Side-chain changes in a minibinder against an NRDE family protein

The target was an NRDE family protein from Oceanospirillales.

Target sequence: MCLILFAYNYHPDYRLILTANRDEFYARPTRPMQYWPEQSSLVAGKDLEQGGTWLGLTNQGRFSALTNHRDGRQPKQGDRTRGNLPLDFLLSEQSCETFINSLSPDRFDGFNQLIDDGEQLCYLSNRSHALQPVPAGIHGLSNAVFDTPWPKLEARKTALKDCIDSGELSSDKLIQLMANTDTFPDSRLPDTGITLDFERMLSASFIRSENYGTRATTALLIKHNGEAEIVEQNYELGGATERNSIRLQFKEVISQE

Starting binder sequence: MSEARRAFEKIKRKYAEDPSPENFQMAWELYQSFERKQAAGDDDDVDPDLLKDLRRFLSDYFL

The two are predicted to dock like this:
């Protein structure tokens, strides 16, 4: 996962409004978002190369998404794939606090993770070192740490806010706003230890190149009443491919608002 | 081991000793070359495990 934009407890009807892009090599084998045959409560895409996922949801209302922390100056040290982190959380009944306390974060290369146990949404990272409750509002996460103001993140946060506030919110609109291919001037690009040409290419919200690009956009809408919709638009170099939509109803959680 | 595998192992060693954007660029160019050969039907020169290992190297460190 390379870019996540979301609104948490911002809209009166929604617990979570989320849209996210997964960028990856086109040749990396992937199973589109679906209920997993081997884990019947789990809705996620599957990385067929490593067996993990980057974003998933359960019938019980557990949610997790993961981004890599990009630092081209740090050699790989982890001995577990980061794609196991969403699975380990989603397939457990652990609270956010219990999950973080059970981790061995030094077994993984740099990561960011969102986890929602149904009671709270939390952020964790092995590069910023604290479990943090996500505050109400509009947030973003790319390949630095939480809310790091990379140009694409700031631009897409504004677009998400405008989409919600205009009253035009839908899964289709959430997918559309992530299709932006604009890059940014060199003076605004982050320095993550890769060449300037790649910093420029990776600065787009939607990436399209010969070997690597945006493979999926996921829109997630979770209402306070437990109604949820998740939609995944898949892409290949030739353009949009399949779109999958799943609706869920969680057990109602009594809010203490 | 193939010439392509030897080239990748050399890039990995050089990167481990001196992490640099240039080593990322070399690994990327090797991956592009290898994928173009596979697409052209030159499968006798393509090591499927090498292509997988190159994608992992690029994704895990740089992307």
């Amino acid at each position: 996962m390379c870019l996540i934009l979301f609104a948490y407890n911002y809209h009166p009807d929604y617990r979570l409004i989320l849209t996210a892009n997964r960028d990856e090599f086109y040749a990396r084998p992937t199973r589109p978002m679906q209920y997993w045959p081997e884990q019947s409560s789990l809705v996620a895409g599957k990385d067929l190369e490593q067996g993990g996922t980057w974003l998933g949801l359960t019938n019980q209302g557990r949610f997790s998404a993961l981004t890599n922390h990009r630092d081209g100056r740090q050699p790989k040290q982890g001995d577990r794939t980061r794609g196991n982190l969403p699975l380990d959380f989603l397939l457990s009944e652990q609270s956010c606090e219990t999950f973080i306390n059970s981790l061995s974060p030094d077994r993984f290369d740099g990561f960011n993770q969102l986890i929602d146990d149904g009671e709270q949404l939390c952020y964790l990272s092995n590069r910023s070192h604290a479990l943090q409750p996500v505050p109400a509002g509009i947030h973003g996460l790319s390949n630095a740490v939480f809310d790091t103001p990379w140009p694409k993140l700031e631009a897409r946060k504004t677009a998400l806010k405008d989409c919600i506030d205009s009253g035009e919110l839908s899964s289709d609109k959430l997918i559309q706003l992530m299709a932006n291919t604009d890059t940014f001037p060199d003076s605004r690009l982050p320095d993550t230890g890769i060449t300037l040409d790649f910093e420029r290419m990776l600065s787009a919200s939607f990436i399209r190149s010969e070997n690597y690009g945006t493979r999926a956009t996921t829109a997630l809408l979770i209402k306070h009443n437990g109604e949820a919709e998740i939609v995944e638009q898949n892409y290949e170099l030739g353009g949009a491919t399949e779109r999958n939509s799943i609706r869920l109803q969680f057990k109602e959680v009594i809010s203490q608002e | 081991m193939s010439e392509a595998r030897r080239a990748f192992e050399k890039i990995k060693r050089k990167y481990a000793e001196d992490p640099s954007p240039e080593n990322f660029q070399m690994a990327w160019e090797l991956y592009q070359s290898f994928e173009r050969k596979q697409a052209a039907g030159d499968d006798d020169d393509v090591d499927p495990d090498l292509l997988k290992d190159l994608r992992r190297f690029l994704s895990d460190y740089f992307l």

All structures and binding outcomes described here were predicted by computation, and none was measured in an experiment.

(1) With F24E, the binder was predicted to hold the target about as firmly as the starting design did. In helix 2, binder F24 had rested against target I194 and F198. The glutamate kept these contacts and added hydrogen bonds to target T195, including its backbone, while binder D60 lost a backbone hydrogen bond to target R82. The new bonds may have offset the cost of placing a charge beside nonpolar residues. The starting design remained the template, the best design so far and the basis for the next.

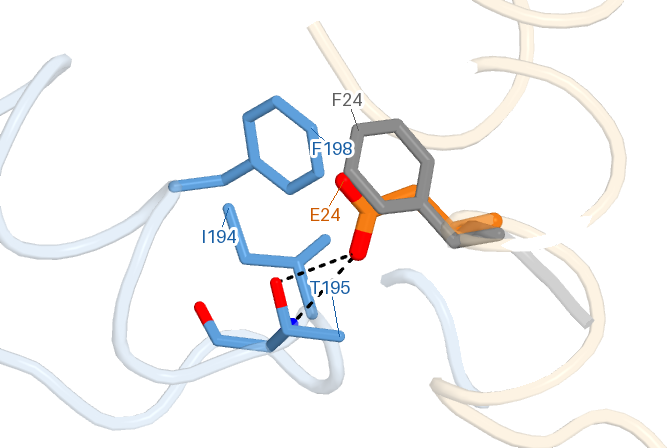
F24E beside target I194, T195 and F198, with the old side chain in gray, the new one in orange and target residues in blue. Here and below, any dashes link polar atoms that lie close in one sampled model; the discussion ignores those that don't recur across predictions.

(2) The Y15W/R56Y variant was modelled to bind about as well as the template. In helix 1, binder W15 traded the tyrosine's hydrogen bond to the target G72 backbone for packing along target Q74, P75 and K76. In helix 3, binder Y56 stayed against target Q50 and hydrogen-bonded to K76. Binder Y61, however, lost contacts with the same target loop, suggesting that interactions had merely been redistributed. Neither change was kept.

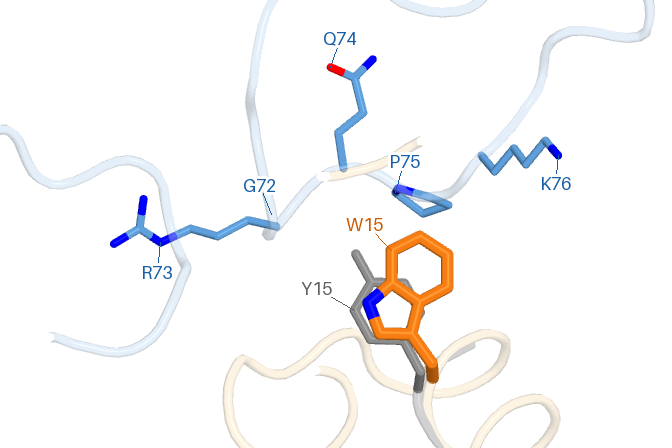
Y15W beside the target segment from G72 to K76.

(3) For the R55E/L58F variant, the computed interface bound worse than the template's. Both positions lay in helix 3 and still touched target F25, but binder E55 lost the arginine's salt bridge to target E49 and its contact with A27. Helix 2 also lost interactions with target E210, N211 and Y212. Reversing a charge near an acidic partner was a plausible cause, although the bulkier binder F58 could have contributed. The template was unchanged.

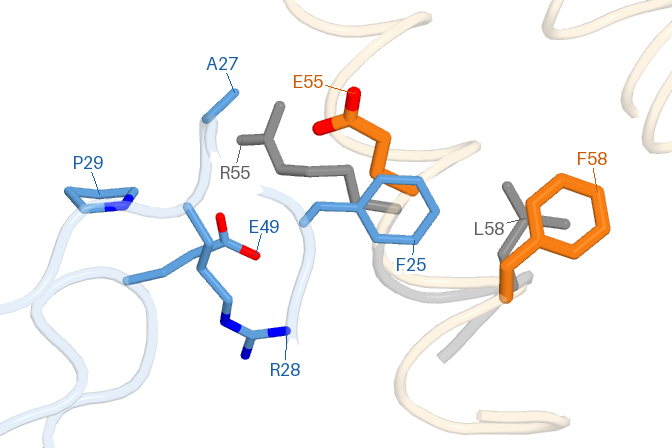
R55E/L58F with target F25, A27, R28, P29 and E49.

(4) The predicted result of W28F was essentially unaffected binding. In helix 2, binder W28 had lain against target F25, F198 and Y212. The smaller ring no longer reached Y212 but kept the other partners, suggesting that the full indole was dispensable on this aromatic surface. The change was not adopted.

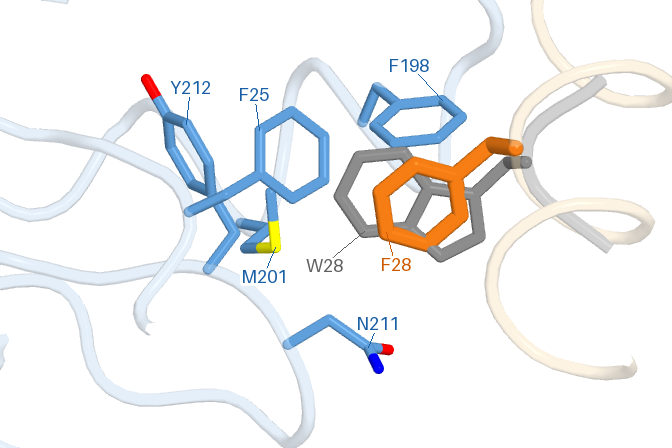
W28F among target F25, F198, M201, N211 and Y212.

(5) Introducing S59N/D60K raised predicted binding. In helix 3, binder N59 preserved the serine's hydrogen bond to target E24, and its backbone took over the bond to target R82 from position 60. Binder D60 had formed salt bridges with target K76 and R82 but sat close to the like-charged D109. The lysine instead paired with target D109, hydrogen-bonded to the G78 backbone and remained against K76. Turning repulsion into attraction may explain the gain, but neither change was tested alone. This design became the template.

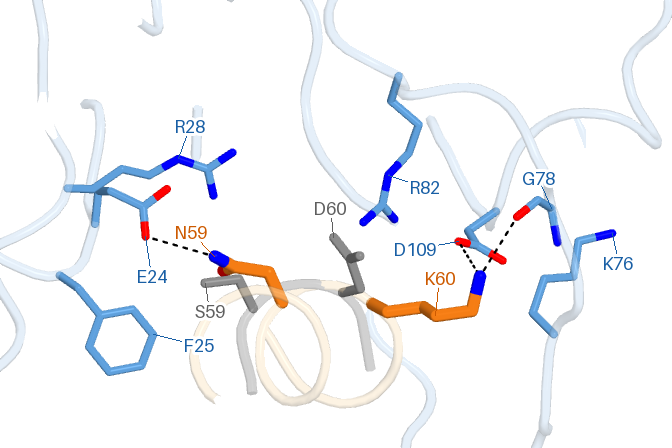
S59N/D60K with target E24, K76, G78, R82 and D109.

(6) The L58I/L63A variant was expected to bind more weakly than the new template. Binder I58 still met target F25. At the binder's C-terminus, L63 had nestled against target F25, L202 and Y212, whereas alanine only grazed the target. The loss of this hydrophobic packing was the likelier cause, though a β-branched isoleucine in helix 3 might also have carried a cost. Both changes were discarded.

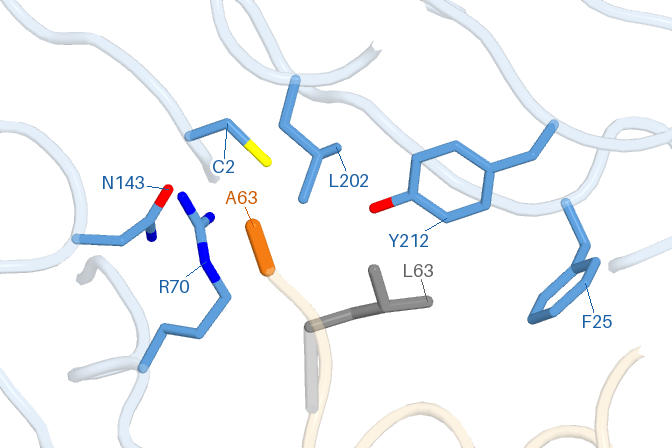
L63A with target C2, F25, R70, L202 and Y212.

(7) With Y31V, the modelled binder held the target far less firmly. Binder Y31 had extended from helix 2 to target F25 and N211, while the short valine scarcely reached F25. The hydrogen bond from binder Q32 to target N211 and the salt bridge from binder R55 to target E49 also disappeared. The tyrosine therefore appeared both to cover target surface and to help seat helices 2 and 3. The template retained Y31.

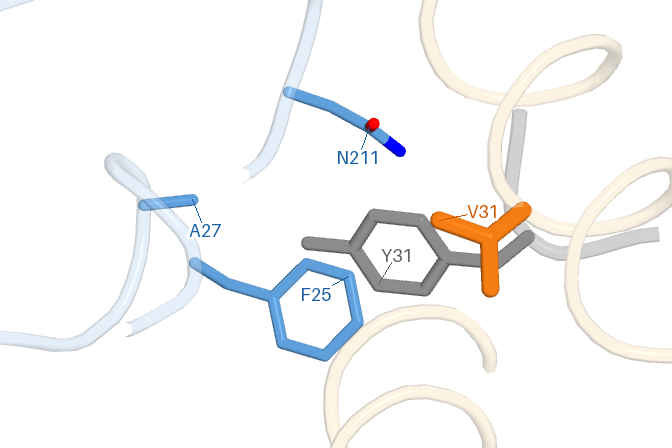
Y31V beside target F25, A27 and N211.

(8) The F62W variant was predicted to bind worse. Near the end of helix 3, binder F62 had contacted target G72 and I194, and the tryptophan spread over target I194, T195 and F198. Binder P21 and F24 lost contact with target I194, and F24 with target F198 as well. The larger ring may thus have crowded helix 2 away from a patch it already covered. The change was dropped.

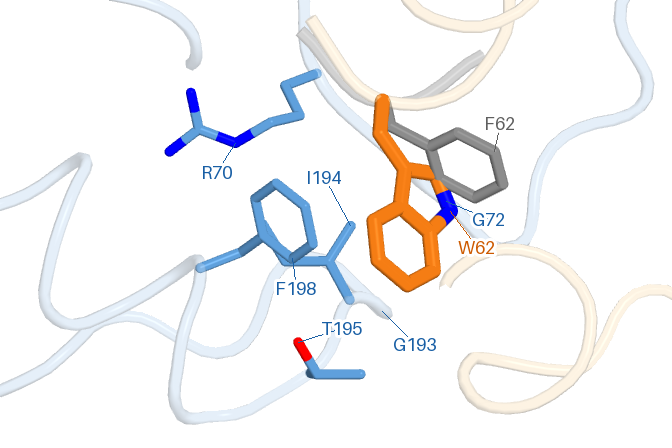
F62W with target G72, I194, T195 and F198.

(9) For the R36M/F62E variant, predicted binding at the interface was far worse. The binder could not be placed reliably on the target, so its new contacts were unknown. In the template, binder R36 in helix 2 had formed a salt bridge with target E210, which methionine could not supply, and binder F62 had lain against target G72 and I194, a poor setting for a carboxylate. Either change, or both, could have been responsible, and neither was kept.

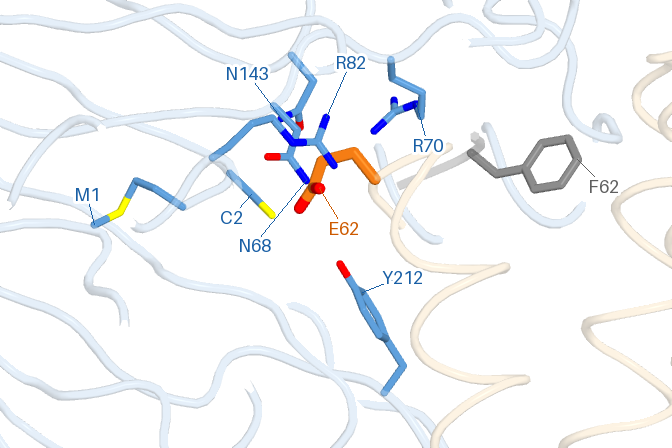
F62E, laid onto the earlier design's pose, with target C2, N68, R70, R82 and Y212.

(10) The computed outcome of S20T/N59K was poorer binding. Binder position 20, in a loop, had little or no target contact with either residue. Binder K59 formed a salt bridge with target E24 and a hydrogen bond to the D23 backbone, but the backbone bond to target R82 was lost, as was the packing of binder R55 on target R28. The long, charged side chain may have fitted less well than asparagine, although an effect of S20T on the loop could not be excluded. The template stood.

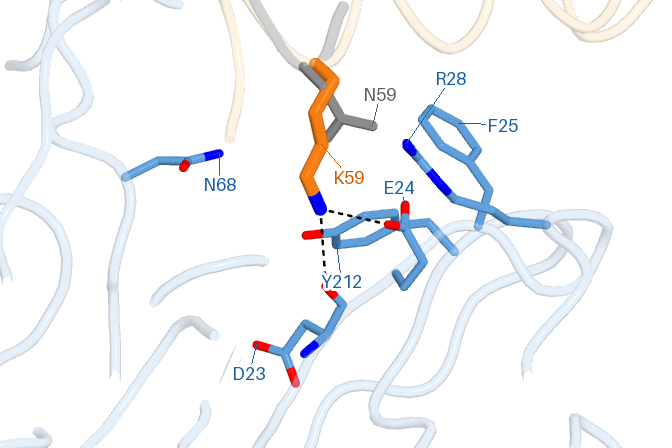
N59K with target D23, E24, F25 and R28.

(11) Introducing W28M increased modelled binding. In the template, binder W28 had touched target F25, F198, M201 and Y212, of which methionine kept only F25 and F198. Nearby in helix 2, binder Q25 gained packing against target T195, and binder Q32 against target N211. Because phenylalanine had been neutral here in the earlier template, shedding the indole seemed an incomplete explanation. A flexible side chain may have let the helix settle more closely than either ring allowed. This design became the template.

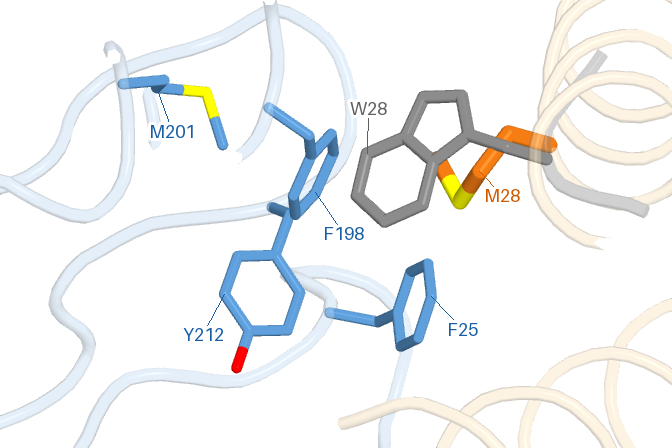
W28M among target F25, F198, M201 and Y212.

(12) Compared with that template, the F62M variant was expected to bind far more weakly. Binder M62 touched target I194 as the phenylalanine had. Binder Q32 lost its packing on target N211, while binder Y15 and Q25 gained interactions, so the contacts did not explain the size of the drop. Together with F62W, the result suggested a site suited to the size and shape of a phenyl ring. F62 was retained.

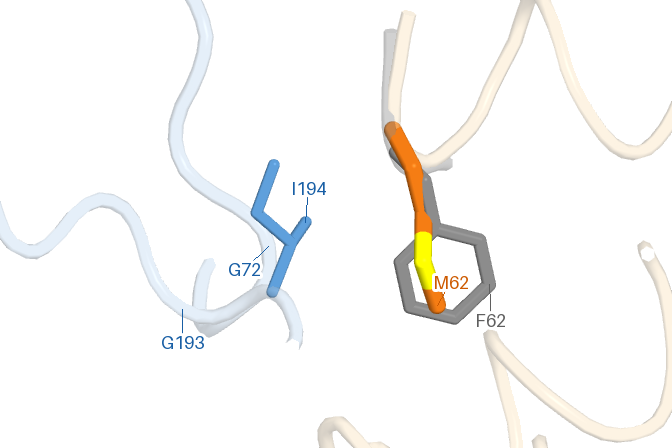
F62M beside target G72, G193 and I194.

(13) With Q32M/L63F, the binder was computed to hold the target less firmly. In helix 2, binder Q32 had both hydrogen-bonded to and packed against target N211, whereas methionine, lacking the amide, only brushed it. Binder F63 kept the leucine's contacts with target F25, F198 and Y212 and added L202. The missing hydrogen bond was a reasonable explanation, but its effect could not be separated from that of the larger terminal residue. Neither change was carried forward.

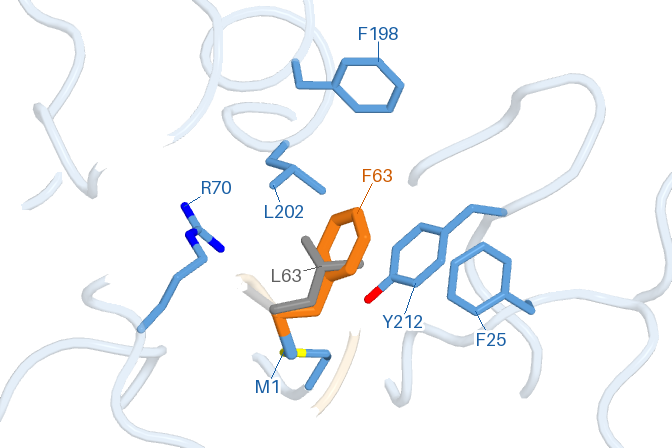
L63F with target F25, F198, L202 and Y212.

(14) The I11A/L63F variant was predicted to bind far worse. Binder position 11, in helix 1, made no consistent target contact before or after. Binder F63 exchanged target F198 for L202 and gained a backbone hydrogen bond to target N68. These shifts did not account for so large a loss. Shortening I11 may have loosened the binder's own helical packing, but that change was not tested alone. The design was set aside.

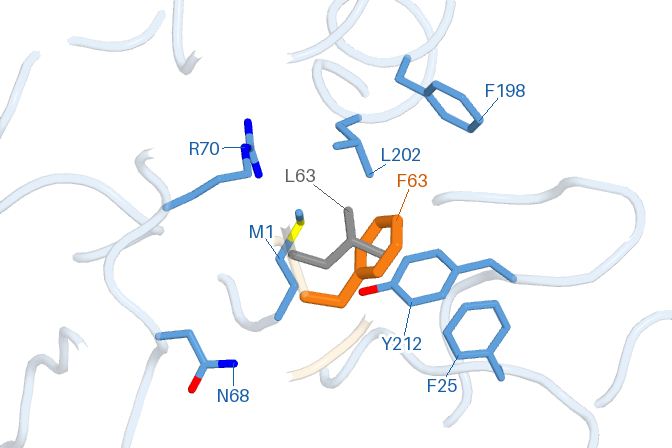
L63F with target F25, N68, F198, L202 and Y212.

(15) For the F62M/L63F variant, the modelled interface bound worse than the template's. Binder M62 lay against target F198 instead of I194, while binder F63 again left F198 for target L202 and bonded to N68 through its backbone. Binder Q32 lost its packing on target N211. The decline was milder than with F62M alone, so the terminal ring may have partly compensated for the one removed beside it. The template kept F62 and L63.

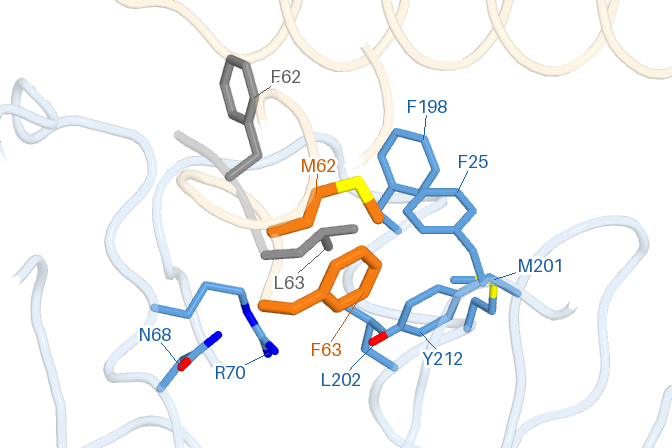
F62M/L63F with target F25, N68, F198, L202 and Y212.

(16) The prediction for K52R was little or no change in binding. In helix 3, binder K52 and its replacement both rested against target E49, consistent with an exchange between long, positively charged side chains that added no interaction. The change was not adopted.

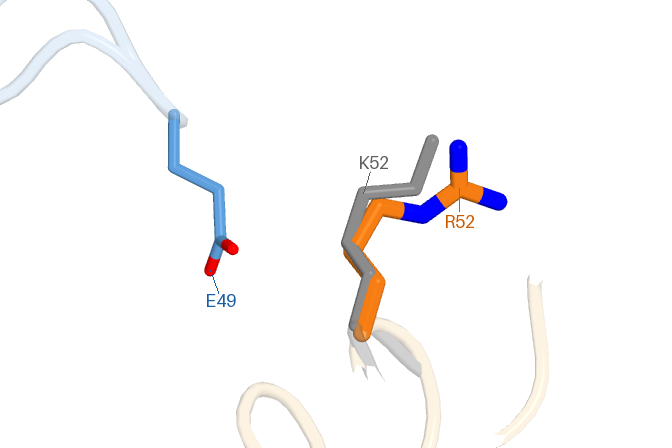
K52R beside target E49.

The best design overall was design 11, which carried W28M/S59N/D60K. It was predicted to bind far better than the starting design, and its interface was modelled with confidence.

Final binder sequence: MSEARRAFEKIKRKYAEDPSPENFQMAMELYQSFERKQAAGDDDDVDPDLLKDLRRFLNKYFL

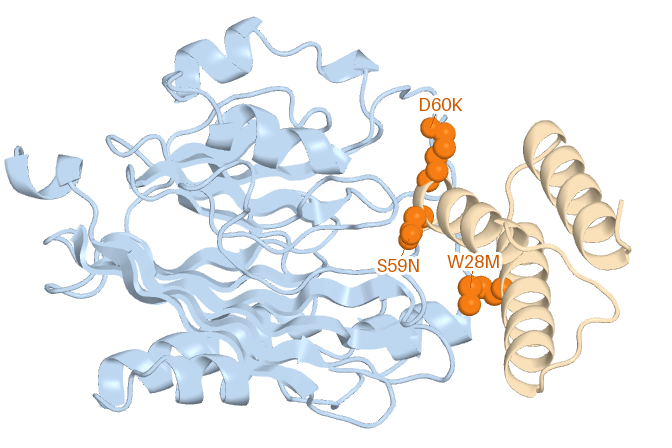
The final complex, with the target in pale blue, the binder in pale orange and the side chains changed by W28M/S59N/D60K as orange spheres.

Taken together, the predictions favored a binder whose helices 2 and 3 and C-terminus covered target F25, I194, F198 and Y212 with well-fitted nonpolar side chains. Single changes supported tyrosine over a short side chain at binder position 31, phenylalanine over tryptophan or methionine at 62, and flexible methionine over tryptophan at 28. The case for leucine at 58 and 63 rested only on combined changes. Binder position 24 tolerated glutamate, and position 52 either lysine or arginine.

Around this core, the predictions favored complementary polar groups, again on evidence from combined changes. Binder R36, R55 and K60 paired with target E210, E49 and D109, respectively, and the amides of binder Q32 and N59 hydrogen-bonded to target N211 and E24. The modelled results argued against shrinking binder Y31 or replacing F62 and, less directly, against placing acids near target E49 or D109 or shortening binder I11 or L63. Extra bulk or a new contact did not by itself improve predicted binding, particularly when neighboring residues lost contacts in exchange.